Biochemist: A lone phenylalanine sits just before the glycine-rich tail of our target, the bacterial sulfur carrier protein ThiS. The binder is a nanobody, and numbering is sequential along each chain.

Target sequence: MEIVVNGRPQAVPDESTLLDVLRSLSIDPSRVAIELNEEIVRKADWENTRLTSGARLEIVHFVGGGLR

Starting nanobody: QVQLQESGGGLVQAGGSLRLSCTTSGFTRRTKILSWFRQAPGEEREFVGAIVWQIGLTDYADSVEGRFTISRDNAKNTFYLQMNSLKTEDTAVYYCARTTRLSSLWGRPEVYDVWGQGTQVTVSS

Here is the predicted structure of the unmutated complex.
């Protein structure tokens, strides 16, 4: 199935969870905020959040300073 | 409409501590990021720190990291800036601000759509 990650199409296996997608993208789970279809998903819920085709995922790293 | 109000500013000696409060009103459910900025006379607004409201994840400017701490009280719709080990260069008007967008540009004032009126912090030597 296809989802959208930070505005870009991404092919992922059917039945993928949010945590599965983060692992496939090699995203360090520390200091990230994640939005699924405009709703923030808490870290405790990532493993149990199944994605559907066309899901919109926003992944934002909170790392150091306001100089970015 | 969301409104923000800062309080807790004042005069404090260098090395001292001060806690600022920012109380929100209106619908805060859409709020994604709340931040503190500061502005000294003749300077641009400078990022101080931010919190992702729903999850409590925080980030700080390098100049204040280790000295300043952001916290929240969801029951009071209030978030705080605890300022410790204050320096004269911390003298500024402090503003709270919010955005409804989860943005990697959280350090830029242009991201924020609601601003408080500001509270003066003066650090004397």
């Amino acid at each position: 199935m296809e989802i959208v990650v930070n505005g870009r199409p991404q092919a992922v296996p059917d039945e993928s969870t949010l945590l599965d997608v983060l692992r496939s993208l090699s995203i360090d789970p520390s200091r990230v905020a994640i939005e699924l279809n405009e709703e923030i998903v808490r870290k405790a819920d990532w493993e149990n959040t199944r994605l559907t085709s066309g899901a919109r995922l926003e992944i934002v790293h909170f790392v150091g300073g306001g100089l970015r | 409409q969301v409104q923000l109000q800062e309080s807790g500013g004042g005069l404090v000696q260098a090395g001292g501590s001060l806690r600022l409060s920012c109380t929100t009103s209106g619908f805060t459910r859409r709020t994604k990021i709340l931040s503190w900025f500061r502005q000294a006379p003749g300077e641009e607004r400078e990022f101080v720190g931010a919190i992702v409201w729903q999850i409590g994840l925080t980030d700080y400017a390098d100049s204040v990291e280790g000295r300043f701490t952001i916290s929240r009280d969801n029951a009071k719709n209030t978030f705080y800036l605890q300022m410790n080990s204050l320096k004269t260069e911390d003298t500024a008007v402090y503003y709270c601000a919010r955005t409804t967008r989860l943005s990697s540009l959280w350090g830029r004032p242009e991201v924020y759509d609601v601003w408080g009126q500001g509270t003066q912090v003066t650090v004397s030597s």

Structural biologist: Every verdict on binding comes from a prediction, with structures and outcomes alike computed rather than measured. Each round is built on, and compared with, the best design so far, called the reference.

Biochemist: Round 1 is L105->Q + W106->Y + G107->R, all in CDR3. What happens?

Structural biologist: Beforehand, L105 grazes target R68, W106 rests on target H61 and F62, and G107 has no lasting partner. The modelled interface improves, making this the reference. Y106 keeps an aromatic ring against F62, while Q105 and R107 hold nothing steadily. These contacts don't explain the gain, and no single substitution can take credit.

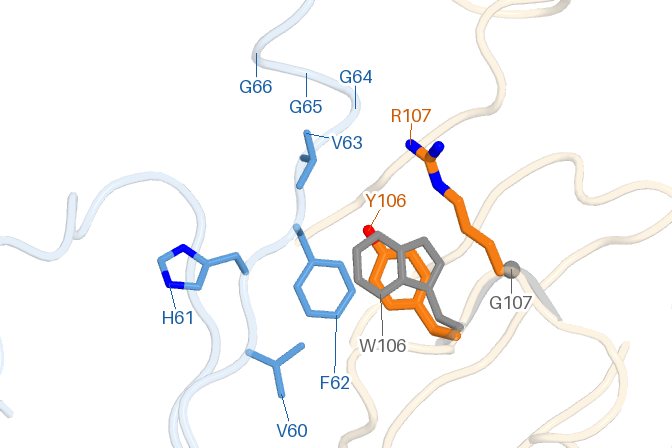
W106->Y and G107->R are shown with old side chains in gray, new ones in orange and target residues V60 to G66 in blue. In every panel, a dashed line is a polar contact in that particular model; a bond that most other predictions lack is treated as absent in the text.

Biochemist: What about round 2, V52->Y + Q54->E + R107->T?

Structural biologist: In CDR2, V52 touches target A33 and F62, while Q54 meets target I40 and makes a backbone hydrogen bond to R42. R107 is unengaged. The variant underperforms in silico and has no reliable pose. Tyrosine may crowd the valine's space, but its effect isn't isolated.

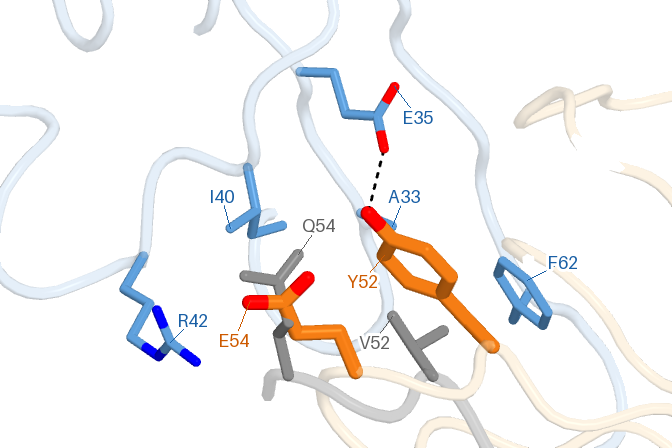
V52->Y and Q54->E appear with target A33, I40, R42 and F62.

Biochemist: Round 3 tries L102->F + S104->M in CDR3.

Structural biologist: L102 lies across target strand residues A33, I34, E35 and V60, and S104 brushes V60. The pair is expected to reduce affinity. F102 additionally reaches target I40 and E58, and M104 meets V60 and H61. However, binder I55 loses target A33, and binder L57 loses R31 and V32, so the extra bulk may displace CDR2.

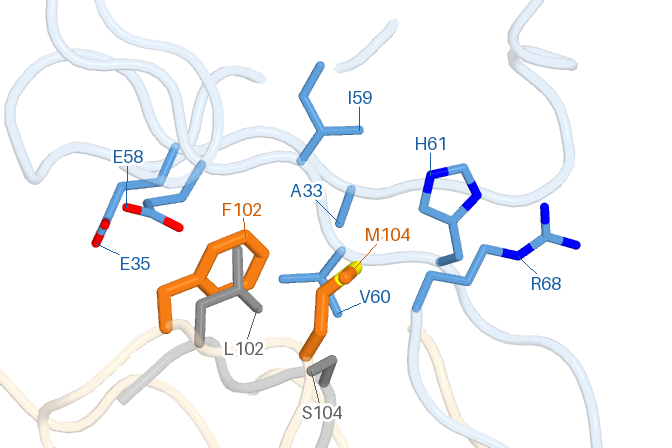
L102->F and S104->M are shown with target A33, E35, E58, V60 and H61.

Biochemist: And round 4, L57->I + L102->G + R107->Y?

Structural biologist: L57 in CDR2 contacts target R31, V32 and F62, L102 covers the strands, and R107 has no regular partner. The modelled interface deteriorates sharply, leaving no trustworthy pose. Stripping away the hydrophobic side chain at 102 is a plausible cause, though it doesn't change alone.

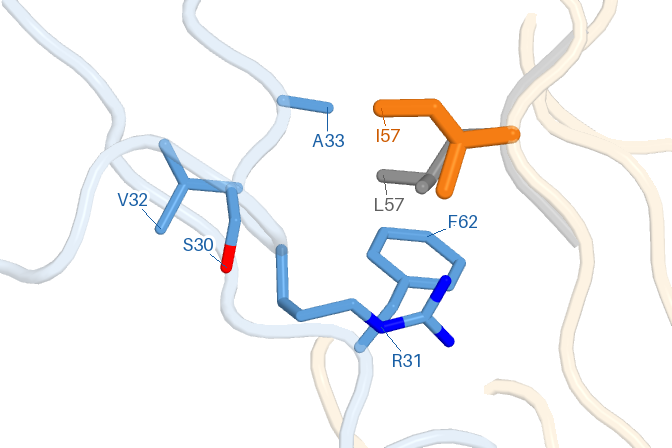
L57->I is laid onto the earlier design's pose, beside target R31, V32 and F62.

Biochemist: Round 5 pairs K32->E with R107->K. How does that fare?

Structural biologist: K32 in CDR1 forms a salt bridge with target E35, hydrogen-bonds to the E38 backbone and leans on I40, whereas R107 is free. The variant is predicted to destabilize the complex. Neither new residue holds the target, although binder T31 gains a hydrogen bond to E35 and binder I55 reaches I40. An acid near E35 probably turns attraction into repulsion.

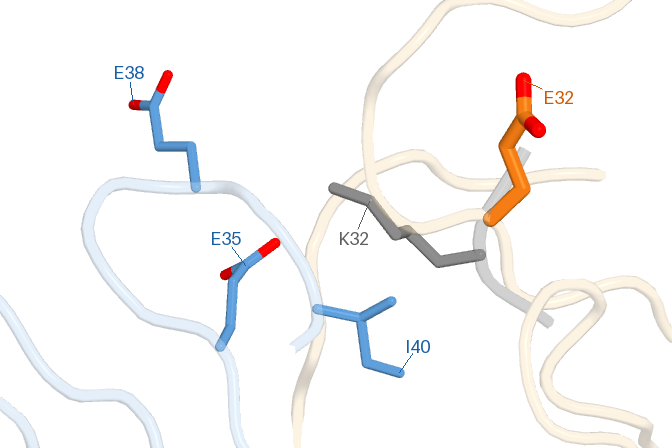
K32->E is shown with target E35, E38 and I40.

Biochemist: Round 6 is a single substitution, I33->R.

Structural biologist: This CDR1 isoleucine only skims target F62. Replacing it is expected to reduce affinity greatly, and the binder can't be placed reliably. So light a contact doesn't explain that, but a long, charged side chain may fit poorly beside the phenyl ring or disturb the nanobody's own packing.

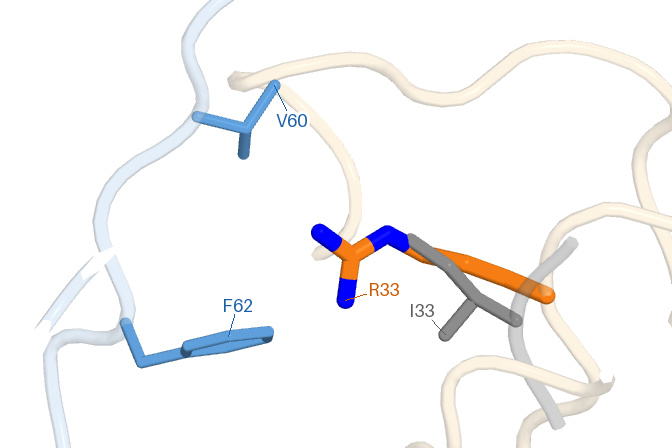
I33->R appears with target V60 and F62.

Biochemist: What does round 7, R29->Y + R30->S + Q54->I, do?

Structural biologist: Neither CDR1 arginine has a persistent target contact, while Q54 engages target I40 and R42. In silico, the combination underperforms. Y29 and S30 remain unengaged, and I54 merely grazes R42. Losing the glutamine's contacts may be responsible, though removing two positive charges could also matter.

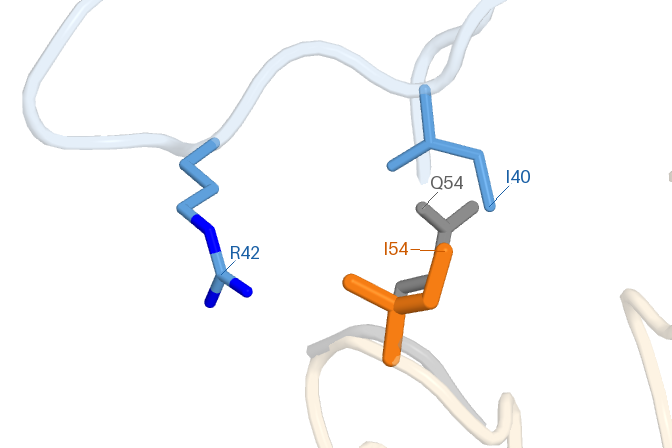
Q54->I is shown beside target I40 and R42.

Biochemist: Round 8 combines K32->D + I33->L + Y106->R.

Structural biologist: In the reference, K32 pairs with target E35, I33 brushes target F62, and Y106 rests against that ring. The modelled interface deteriorates, with no dependable pose to inspect. Losing both a salt bridge and an aromatic contact could account for it.

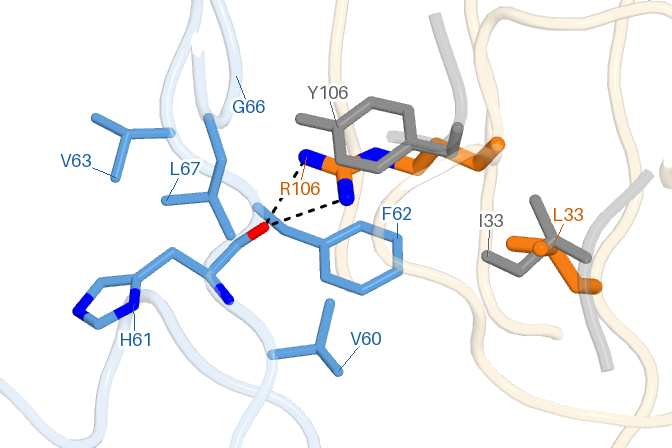
Y106->R and I33->L appear with target V60, H61, F62 and V63.

Biochemist: And Y106->V alone, in round 9?

Structural biologist: The tyrosine sits against target F62. Valine is predicted to destabilize the complex. It still touches F62, but binder L102 loses target I34. A broad ring probably fills this space and supports CDR3 better than a short, branched side chain.

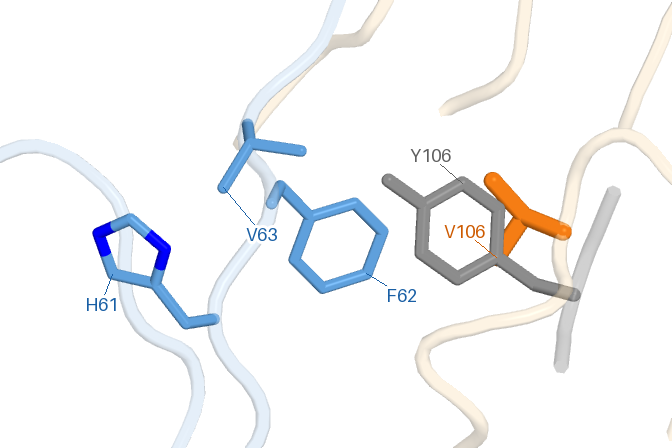
Y106->V is shown with target H61, F62 and V63.

Biochemist: Round 10 brings K32->N + S103->F.

Structural biologist: K32 contacts target E35, E38 and I40, and S103 in CDR3 lightly touches target V60. These substitutions are expected to reduce affinity. N32 holds none of the lysine's partners, and F103 still only skims V60. This suggests that a neutral side chain at 32 isn't enough, and that lysine's charge and reach matter.

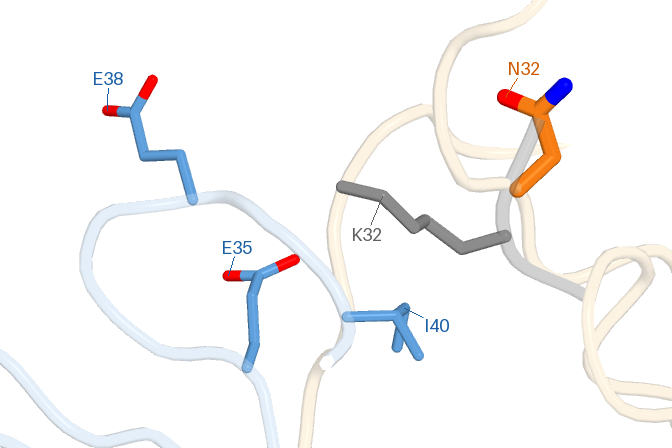
K32->N appears beside target E35, E38 and I40.

Biochemist: How about round 11, I33->N + T100->K + Y106->A?

Structural biologist: I33 and Y106 both meet target F62, the former only faintly, and T100 in CDR3 has no stable partner. This variant underperforms by a wide margin in silico, and its pose is uncertain. It may remove too much hydrophobic cover from F62, although the new lysine could contribute.

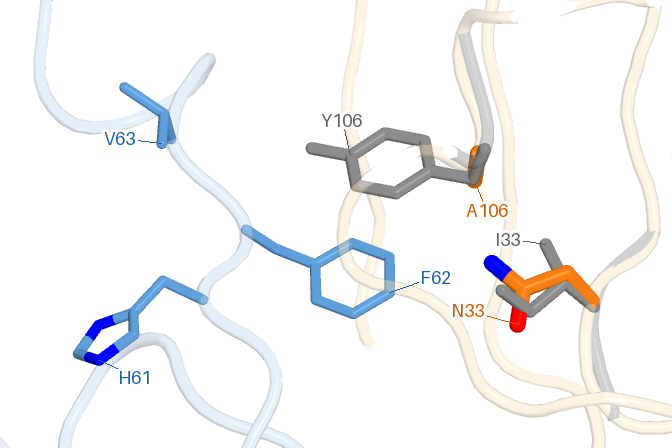
Y106->A and I33->N are laid onto the earlier design's pose, with target H61, F62 and V63.

Biochemist: Round 12 takes L57->I by itself.

Structural biologist: L57 touches target R31, V32 and F62. Predicted affinity is essentially unchanged, so the reference keeps leucine. Isoleucine has the same partners; binder I33 and L102 settle against F62, while binder D59 loses its hydrogen bond to target G64. Either isomer seems to fit, which points to the other substitutions in round 4.

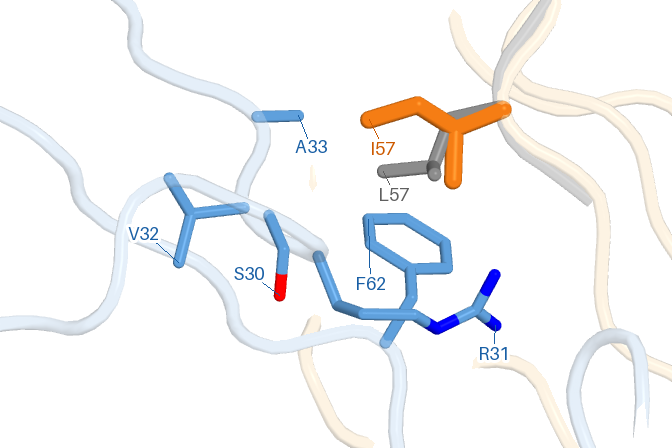
L57->I is shown with target R31, V32 and F62.

Biochemist: What happens with D59->R in round 13?

Structural biologist: D59 in CDR2 lies against target F62 and hydrogen-bonds to the G64 backbone. Arginine is predicted to destabilize the complex severely, and no credible pose emerges. A short carboxylate can accept hydrogen bonds from backbone amides, a role the long, positive arginine presumably can't fill.

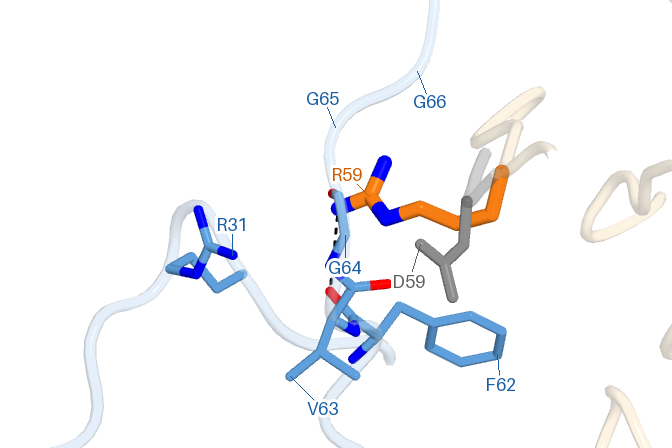
D59->R appears with target R31 and F62 to G66.

Biochemist: Round 14 is R107->G, which restores the starting residue.

Structural biologist: The arginine has no sustained hold on the target. Glycine is expected to enhance affinity, and this design becomes the reference. G107 forms a backbone-to-backbone hydrogen bond with target G66. Binder I33, framework F47 and L57 gain contacts with target F62, G65 and A33, respectively, though binder D59 loses its G64 bond. A small residue probably lets the tail approach, so round 1 seems to have gained despite its arginine.

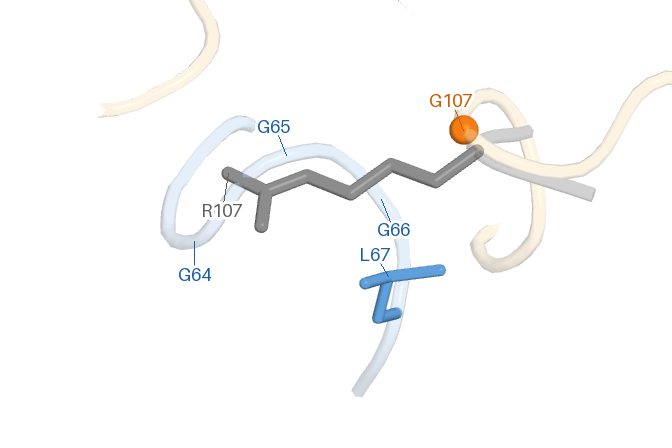
R107->G is shown with target G64, G65, G66 and L67.

Biochemist: And G107->L, in round 15?

Structural biologist: Glycine has that backbone bond to target G66. With leucine, the modelled interface deteriorates. L107 rests on target G66 and L67, and binder Y60 gains a backbone bond with G65, but the G66 bond and the three packing contacts gained in round 14 disappear. Bulk here seems to push the tail into a less favorable position.

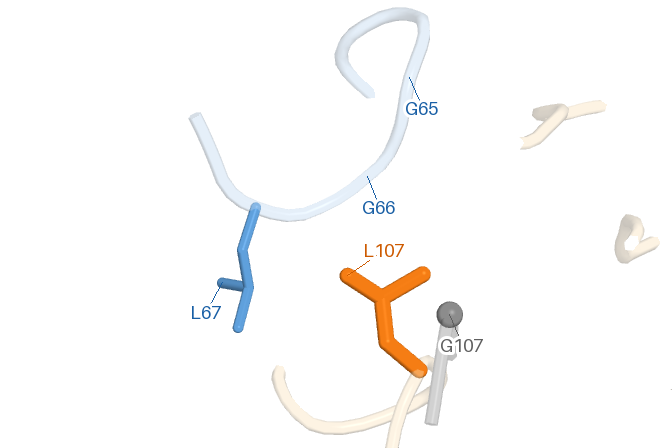
G107->L appears beside target G65, G66 and L67.

Biochemist: Round 16 tries Q105->Y + G107->S.

Structural biologist: Q105 only brushes target G66, L67 and R68, while G107 bonds to G66. The pair outperforms the reference in silico and replaces it. Y105 lies against L67 and R68, and S107 touches target G65 and hydrogen-bonds to its backbone. Binder S104 gains packing and a backbone bond with L67, and binder D59 regains its G64 bond. In exchange, binder F47 loses G65, and Y106 loses a backbone-to-backbone bond with G66. A ring and a small polar residue may together secure the tail, but their contributions can't be separated.

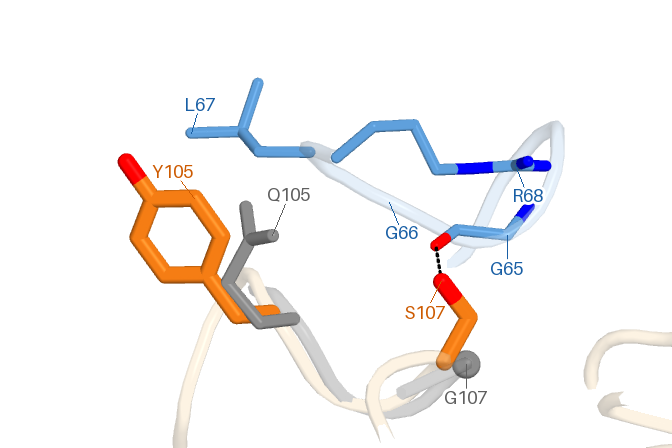
G107->S and Q105->Y are shown with target G65 to R68.

Biochemist: What about D59->Y in round 17?

Structural biologist: D59 now contacts target F62 and V63 and hydrogen-bonds to the backbones of G64 and G65. Tyrosine is expected to reduce affinity steeply, and the pose is unresolved. As with arginine, a large replacement probably can't reproduce the compact acid's bonds.

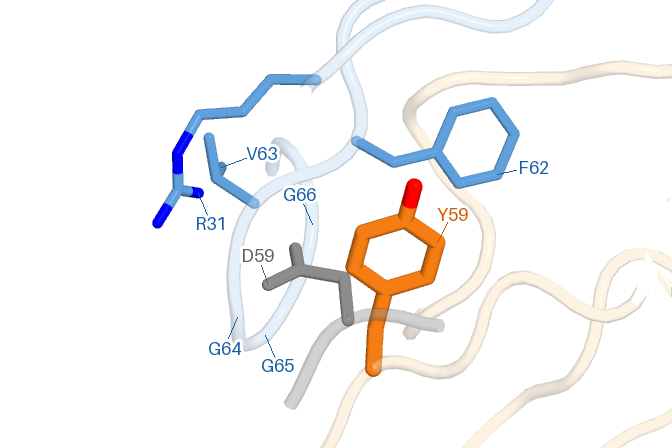
D59->Y appears with target R31 and F62 to G66.

Biochemist: Which design comes out best overall?

Structural biologist: The round 16 reference, which far outperforms the start in silico and has a confidently predicted interface. Its net substitutions are L105->Y + W106->Y + G107->S.

Its sequence is: QVQLQESGGGLVQAGGSLRLSCTTSGFTRRTKILSWFRQAPGEEREFVGAIVWQIGLTDYADSVEGRFTISRDNAKNTFYLQMNSLKTEDTAVYYCARTTRLSSYYSRPEVYDVWGQGTQVTVSS

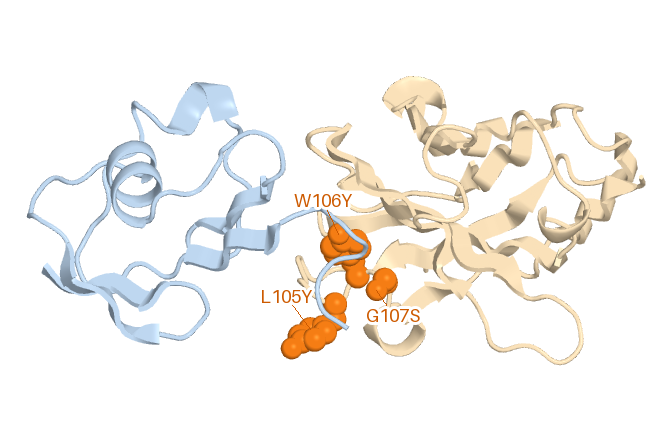
The whole final complex shows the target in pale blue and the binder in pale orange, with side chains that differ from the start as orange spheres.

Biochemist: So what does this target want from a binder?

Structural biologist: The predictions favor hydrophobic cover over target F62 and the neighboring strands, supplied by binder I33, V52, L102, leucine or isoleucine at 57, and an aromatic Y106. Around that patch, they favor lysine at binder 32 for target E35, glutamine at 54 beside target I40, and aspartate at 59 for the tail's backbone. Farther along the tail, they prefer binder Y105 together with a small residue at 107.

They disfavor arginine at binder 33, large replacements at 59, and arginine or leucine at 107. Variants that give up K32, shrink Y106 or markedly resize L102 also fare worse in silico, though many carry other substitutions too. Added bulk can make new contacts and still lower predicted affinity when existing ones are lost.